An arginine on one helix of the target, a bacterial DUF5615 domain-containing protein, offered a binder both a charged tip for pairing and a long aliphatic stem for packing.

Target sequence: MQFIVDESSGRAVVHYLRTAGHEVLAVAEAMPEANDRDILARAMSEGRILITNDKDFGELVFRSGQGHHGVVLLRLHAESPANRVRVLMGVLQRYADRLAGHFTVATEGGVRIRPTR

Starting minibinder, 73 residues: MNEELLDEVIELLAEILDLLEDLKNSEEYKELRREMKEFARYFKKNKGEFTREEFKIFKTFLKSLFKELKKQQ

This arginine, Arg86, lay where the binder's second helix turned into its third. The two helices also covered a nonpolar target patch formed by Ala12, Pro81, Ala82, Val85 and Met89, and reached the target's Arg11, His15 and Thr19. All structures and effects described here were computed, not measured. Each trial mutated the best design so far, called the parent.

## Trial 1: Phe50

Aspartate in place of Phe50 was predicted to make a far poorer binder than the parent. In the binder's loop, the phenyl ring had rested against target Arg86. Aspartate might have been expected to pair with that arginine, but the variant could not be placed reliably, suggesting that charge was no substitute for a broad packing surface.

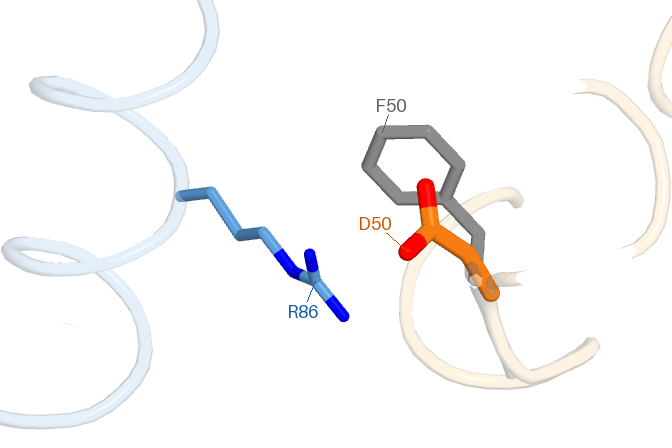
Aspartate (orange) in place of binder Phe50 (gray), overlaid on the parent's pose, with target Arg86 (blue). Here and below, any dashes link polar atoms that lie close in one sampled model; the description keeps to bonds found in a majority of the models.

## Trial 2: Phe50

With valine in place of Phe50, predicted binding fell far below the parent's. Valine only grazed target Arg86, and the binder shifted, gaining polar bonds to that arginine while its Glu28 and Glu31 lost their packing against target Arg11. Hydrophobicity without the ring's reach was apparently insufficient.

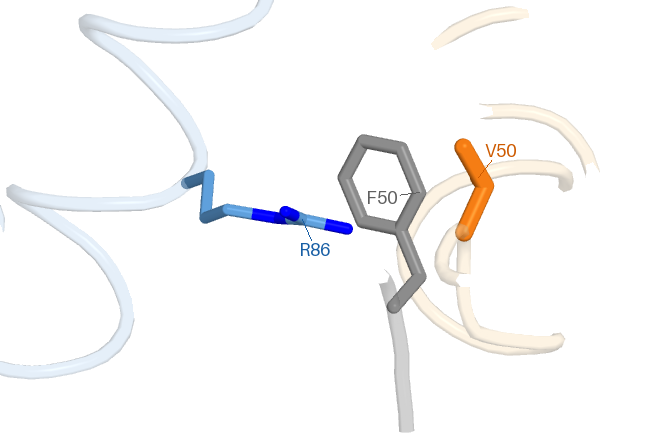
Valine in place of binder Phe50, beside target Arg86.

## Trial 3: Glu28 and Phe58

Relative to the parent, aspartate in place of Glu28 with leucine in place of Phe58 was predicted to bind far worse. On the second helix, Glu28 had touched target Arg11 and hydrogen-bonded to His15; on the third, Phe58 had covered target Val85, Arg86 and Met89. Both smaller replacements scarcely reached the target, so either could have been responsible.

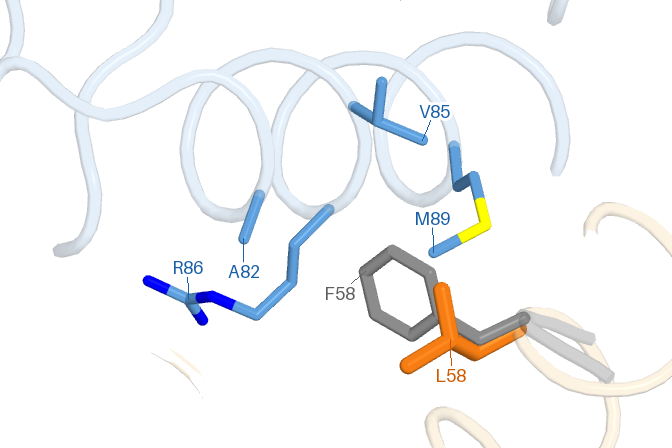
Leucine in place of binder Phe58, with target Ala82, Val85, Arg86 and Met89.

## Trial 4: Glu28 and Glu38

For aspartate in place of Glu28 and leucine in place of Glu38, computed binding dropped steeply. Glu38, on the second helix, had lain against target Pro81. No dependable complex emerged. The recurrence of Asp28 cast suspicion on its shorter reach toward target His15, although it was not tested alone.

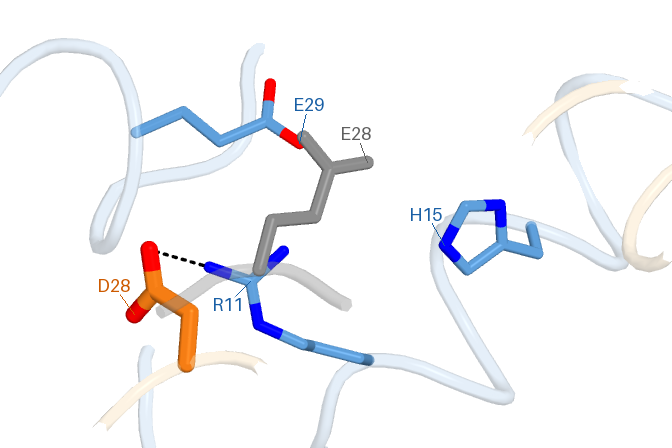
Aspartate in place of binder Glu28, with target Arg11, His15 and Glu29.

## Trial 5: Glu35 and Glu49

Modelled binding with isoleucine in place of Glu35 and leucine in place of Glu49 trailed the parent's by far, and the pose became uncertain. From the second helix, Glu35 had hydrogen-bonded to the backbone of target Arg11 and Ala12, which an isoleucine side chain cannot do. Glu49 had bonded to target Arg86 through its own backbone, which leucine retains, making position 35 the likelier cause.

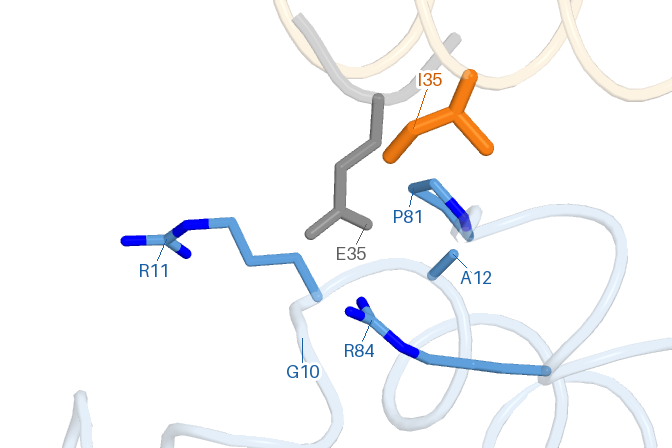
Isoleucine in place of binder Glu35, with target Gly10, Arg11, Ala12 and Pro81.

## Trial 6: Glu35 and Phe61

Isoleucine in place of Glu35 and glutamine in place of Phe61 were predicted to leave a much poorer binder, with no trustworthy pose. Phe61, on the third helix, had pressed against target His15, Tyr16 and Thr19. The cost of losing that ring could not be separated from that of losing the carboxylate.

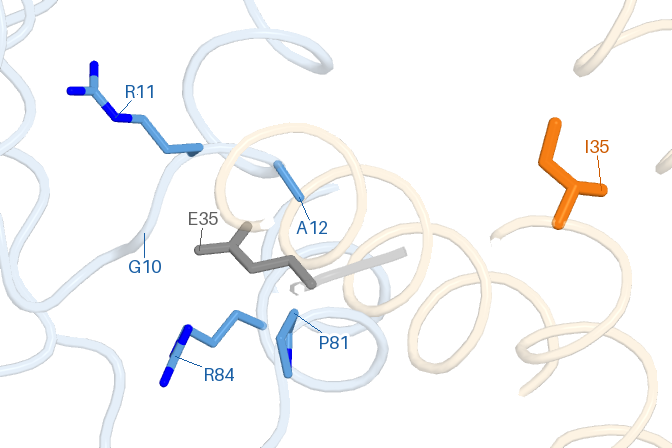
Isoleucine in place of binder Glu35, overlaid on the parent's pose near target Gly10, Arg11 and Ala12.

## Trial 7: Ser64 and Phe66

Arginine in place of Ser64 and lysine in place of Phe66 raised predicted binding above the parent's. Both lay on the third helix. Serine had merely touched target Thr19, whereas the longer arginine also hydrogen-bonded to its backbone, although binder Phe61 lost contact with that threonine. Position 66 had no steady target contact before or after. The new bond was a plausible but unisolated cause, and both mutations were carried forward.

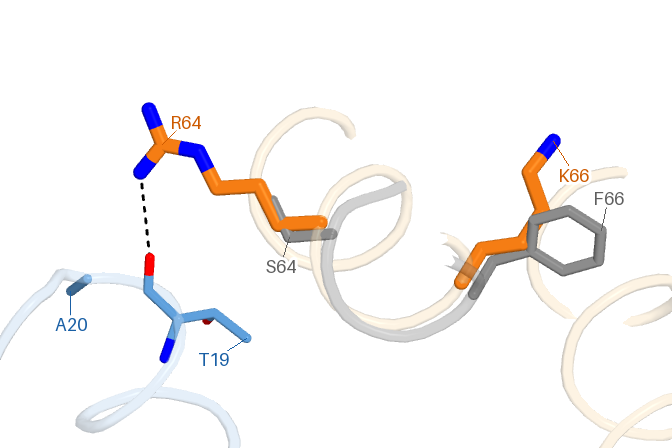
Arginine and lysine in place of binder Ser64 and Phe66, with target Thr19 and Ala20.

## Trial 8: Glu35 and Ile57

With tyrosine in place of Glu35 and methionine in place of Ile57, computed binding went sharply down, leaving no reliable pose. Ile57, on the third helix, had met target Met89, and methionine preserved its nonpolar character. More probably, the bulky tyrosine could not reproduce glutamate's bonds to the target backbone.

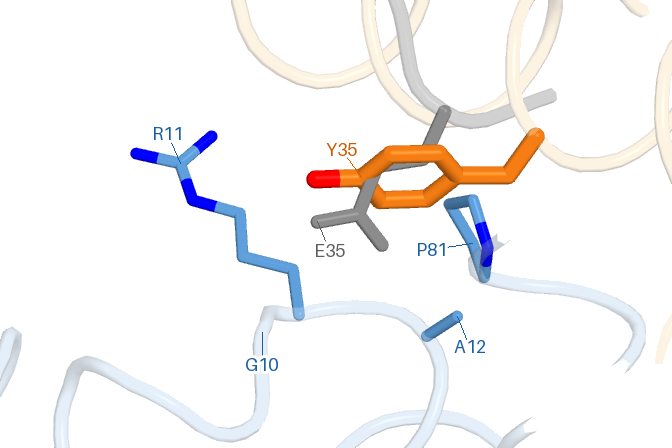
Tyrosine in place of binder Glu35, with target Gly10, Arg11, Ala12 and Pro81.

## Trial 9: Glu38

Predicted binding with arginine in place of Glu38 lagged far behind the parent's. Glutamate had only leaned on target Pro81, and the variant found no convincing placement, so contacts explained little. A positive charge may have been unwelcome on approach to the target's arginine-rich surface.

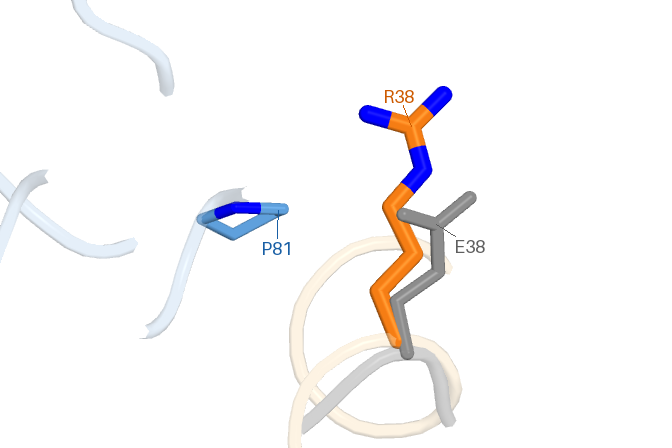
Arginine in place of binder Glu38, overlaid on the parent's pose beside target Pro81.

## Trial 10: Glu31 and Phe39

Arginine in place of Glu31 and histidine in place of Phe39 gave modelled binding far short of the parent's, with no settled pose. On the second helix, Glu31 had adjoined target Arg11, and Phe39 had covered target Ala12, Pro81, Ala82 and Val85. Repulsion between arginines, a polar ring on a nonpolar patch, or both could have been responsible.

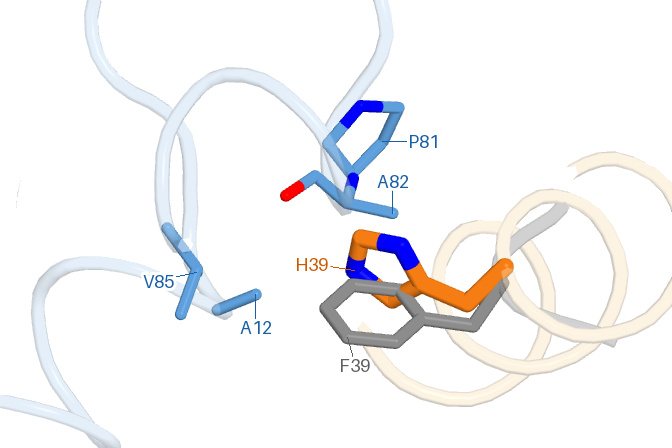
Histidine in place of binder Phe39, overlaid on the parent's pose with target Ala12, Pro81, Ala82 and Val85.

## Trial 11: Ile57

Leucine in place of Ile57 was predicted to make a better binder than the parent. Either isomer contacted target Met89, but binder Phe61 now reached that methionine too, and binder Tyr42 regained the packing and hydrogen bond with target Asn83 seen at the start. Moving the side chain's branch point may have let the helices settle more snugly. Leu57 was retained.

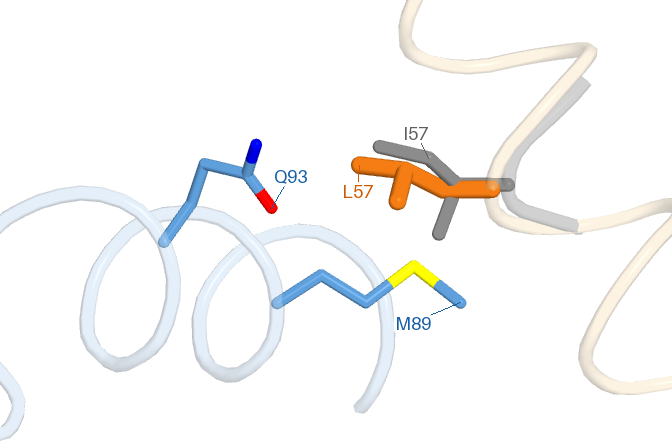
Leucine in place of binder Ile57, with target Met89 and Gln93.

## Trial 12: Phe61

Glutamine in place of Phe61 sent predicted binding far below that of the new parent. The ring had bridged two target helices, touching His15 and Tyr16 on one and Val85 and Met89 on the other. The variant had no credible pose, presumably because a polar amide could not replace that packing.

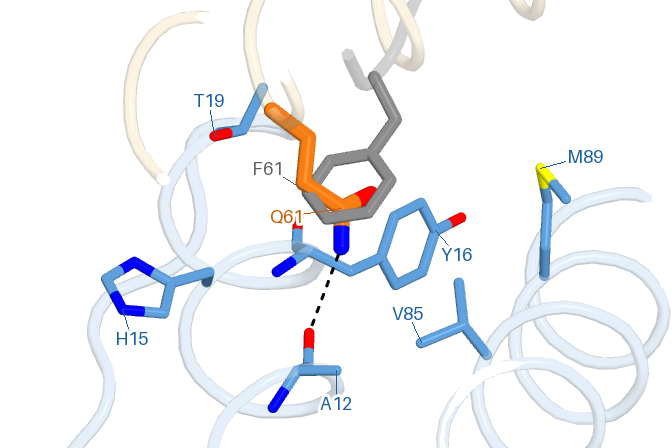
Glutamine in place of binder Phe61, with target His15, Tyr16, Val85 and Met89.

## Trial 13: Glu27

Relative to the parent, lysine in place of Glu27 was predicted to bind about the same. Neither residue at this second-helix position steadily touched the target, which probably explained the tolerance of a charge reversal. Some packing against target Ala12 and Val85 was lost elsewhere, and the mutation was not kept.

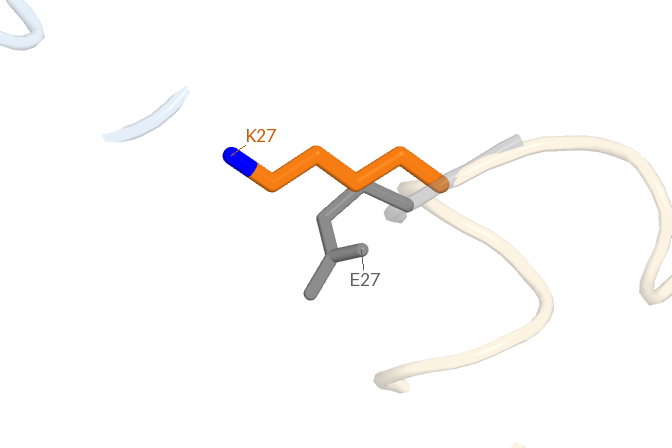
Lysine in place of binder Glu27, with no target residue near enough to draw.

## Trial 14: Glu35 and Phe39

For tyrosine in place of Glu35 and lysine in place of Phe39, computed binding fell heavily, and the binder's position became uncertain. The pair removed the carboxylate that bonded to the target backbone and brought a charge to the nonpolar patch around target Pro81. Either change might have sufficed.

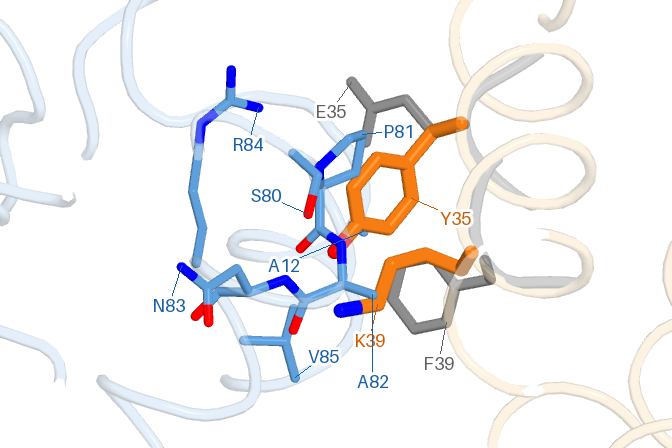
Tyrosine and lysine in place of binder Glu35 and Phe39, overlaid on the parent's pose near target Ala12, Pro81, Ala82 and Val85.

## Trial 15: Glu38 and Phe39

Predicted binding with leucine in place of Glu38 and methionine in place of Phe39 surpassed the parent's. Leucine kept the contact with target Pro81, offering its ring a nonpolar partner. Methionine held target Pro81 and Ala82 but gave up Ala12 and Val85. Meanwhile, binder Met36 reached target Ala12, binder Phe58 reached target Ala82, and binder Glu49 formed a salt bridge with target Arg86. A flexible chain may have let these neighbours approach. Both mutations passed into the parent.

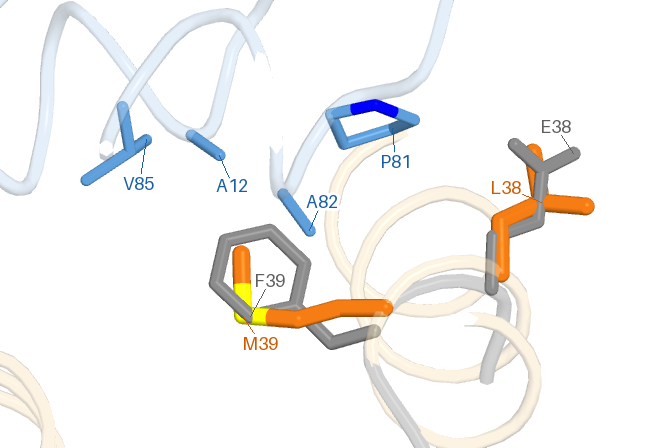
Leucine and methionine in place of binder Glu38 and Phe39, with target Ala12, Pro81, Ala82 and Val85.

## Trial 16: Tyr29 and Glu53

Valine in place of Tyr29 and asparagine in place of Glu53 were predicted to leave binding essentially unchanged. Position 29, on the second helix, made no lasting target contact either way. On the third, asparagine hydrogen-bonded to target Gln93, which glutamate had only brushed. Lost packing by binder Leu32 and Met36 may have offset that gain, and the parent stood.

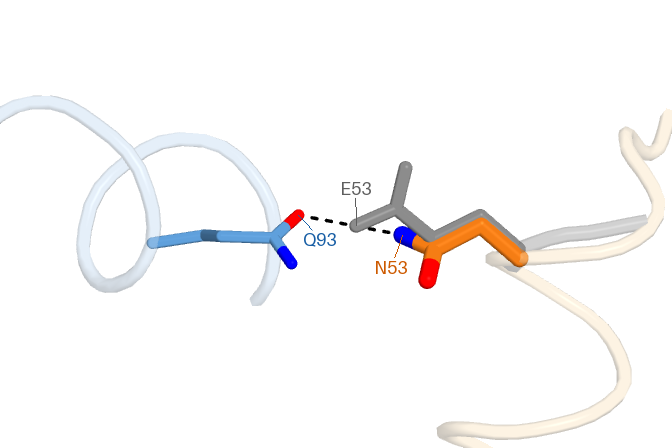
Asparagine in place of binder Glu53, beside target Gln93.

## Trial 17: Leu32 and Met39

Histidine in place of Leu32 and isoleucine in place of Met39 lowered predicted binding greatly, and no dependable complex remained. Leu32, on the second helix, had nestled against target Arg11 and His15. Histidine's polarity might have disturbed that fit, or the branched isoleucine might have sat poorly against target Pro81 and Ala82.

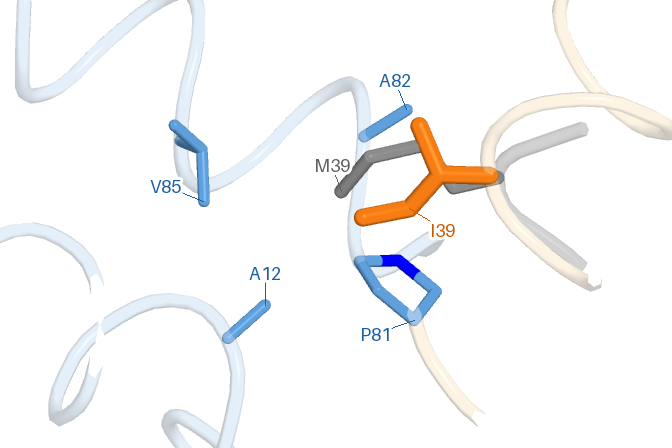
Isoleucine in place of binder Met39, with target Ala12, Pro81, Ala82 and Val85.

## Trial 18: Met39

Relative to the parent, phenylalanine in place of Met39 was predicted to bind worse. The restored ring regained target Ala12 and Val85, but binder Met36 lost target Ala12, binder Tyr42 lost target Ser80, and binder Glu49 lost its salt bridge. This reversal isolated a benefit of methionine alongside Leu38, and suggested that a residue's own contacts could matter less than those it allowed its neighbours.

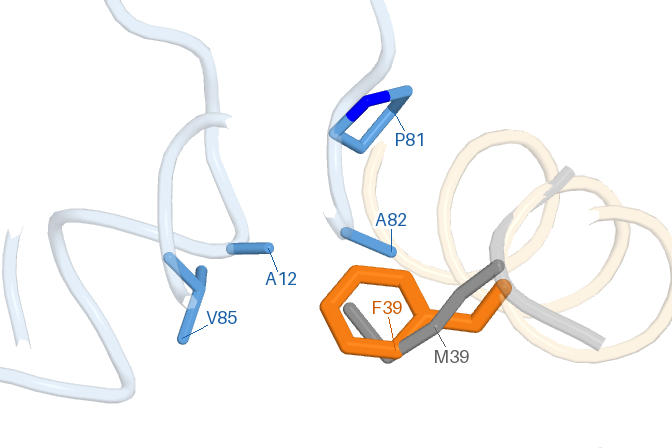
Phenylalanine in place of binder Met39, with target Ala12, Pro81, Ala82 and Val85.

## What the predictions favored

The best design came from trial 15 and was predicted to bind far better than the start, in a confidently modelled complex. It carried Leu38, Met39, Leu57, Arg64 and Lys66.

Final sequence: MNEELLDEVIELLAEILDLLEDLKNSEEYKELRREMKLMARYFKKNKGEFTREEFKLFKTFLKRLKKELKKQQ

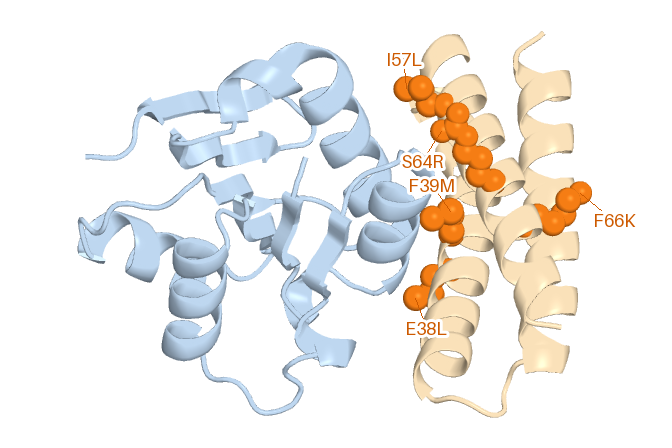
The final complex, with the target pale blue, the binder pale orange and side chains that differ from the start as orange spheres.

The predictions favored aromatic rings at binder position 50, against target Arg86, and at 61, between the target helices. They preferred leucine to isoleucine at 57, against target Met89, and flexible methionine to phenylalanine at 39, against target Pro81 and Ala82.

Paired mutations gave less direct support to binder Glu35 bonding to the backbone of target Arg11 and Ala12, binder Glu28 and Leu32 meeting target Arg11 and His15, binder Phe58 covering the nonpolar patch, and binder Arg64 reaching the backbone of target Thr19.

The changes to avoid were small or polar replacements for the rings at 50 and 61, arginine at 38 and, more tentatively, loss of the carboxylate at 35, a shorter acid at 28, or a polar or branched residue at 39.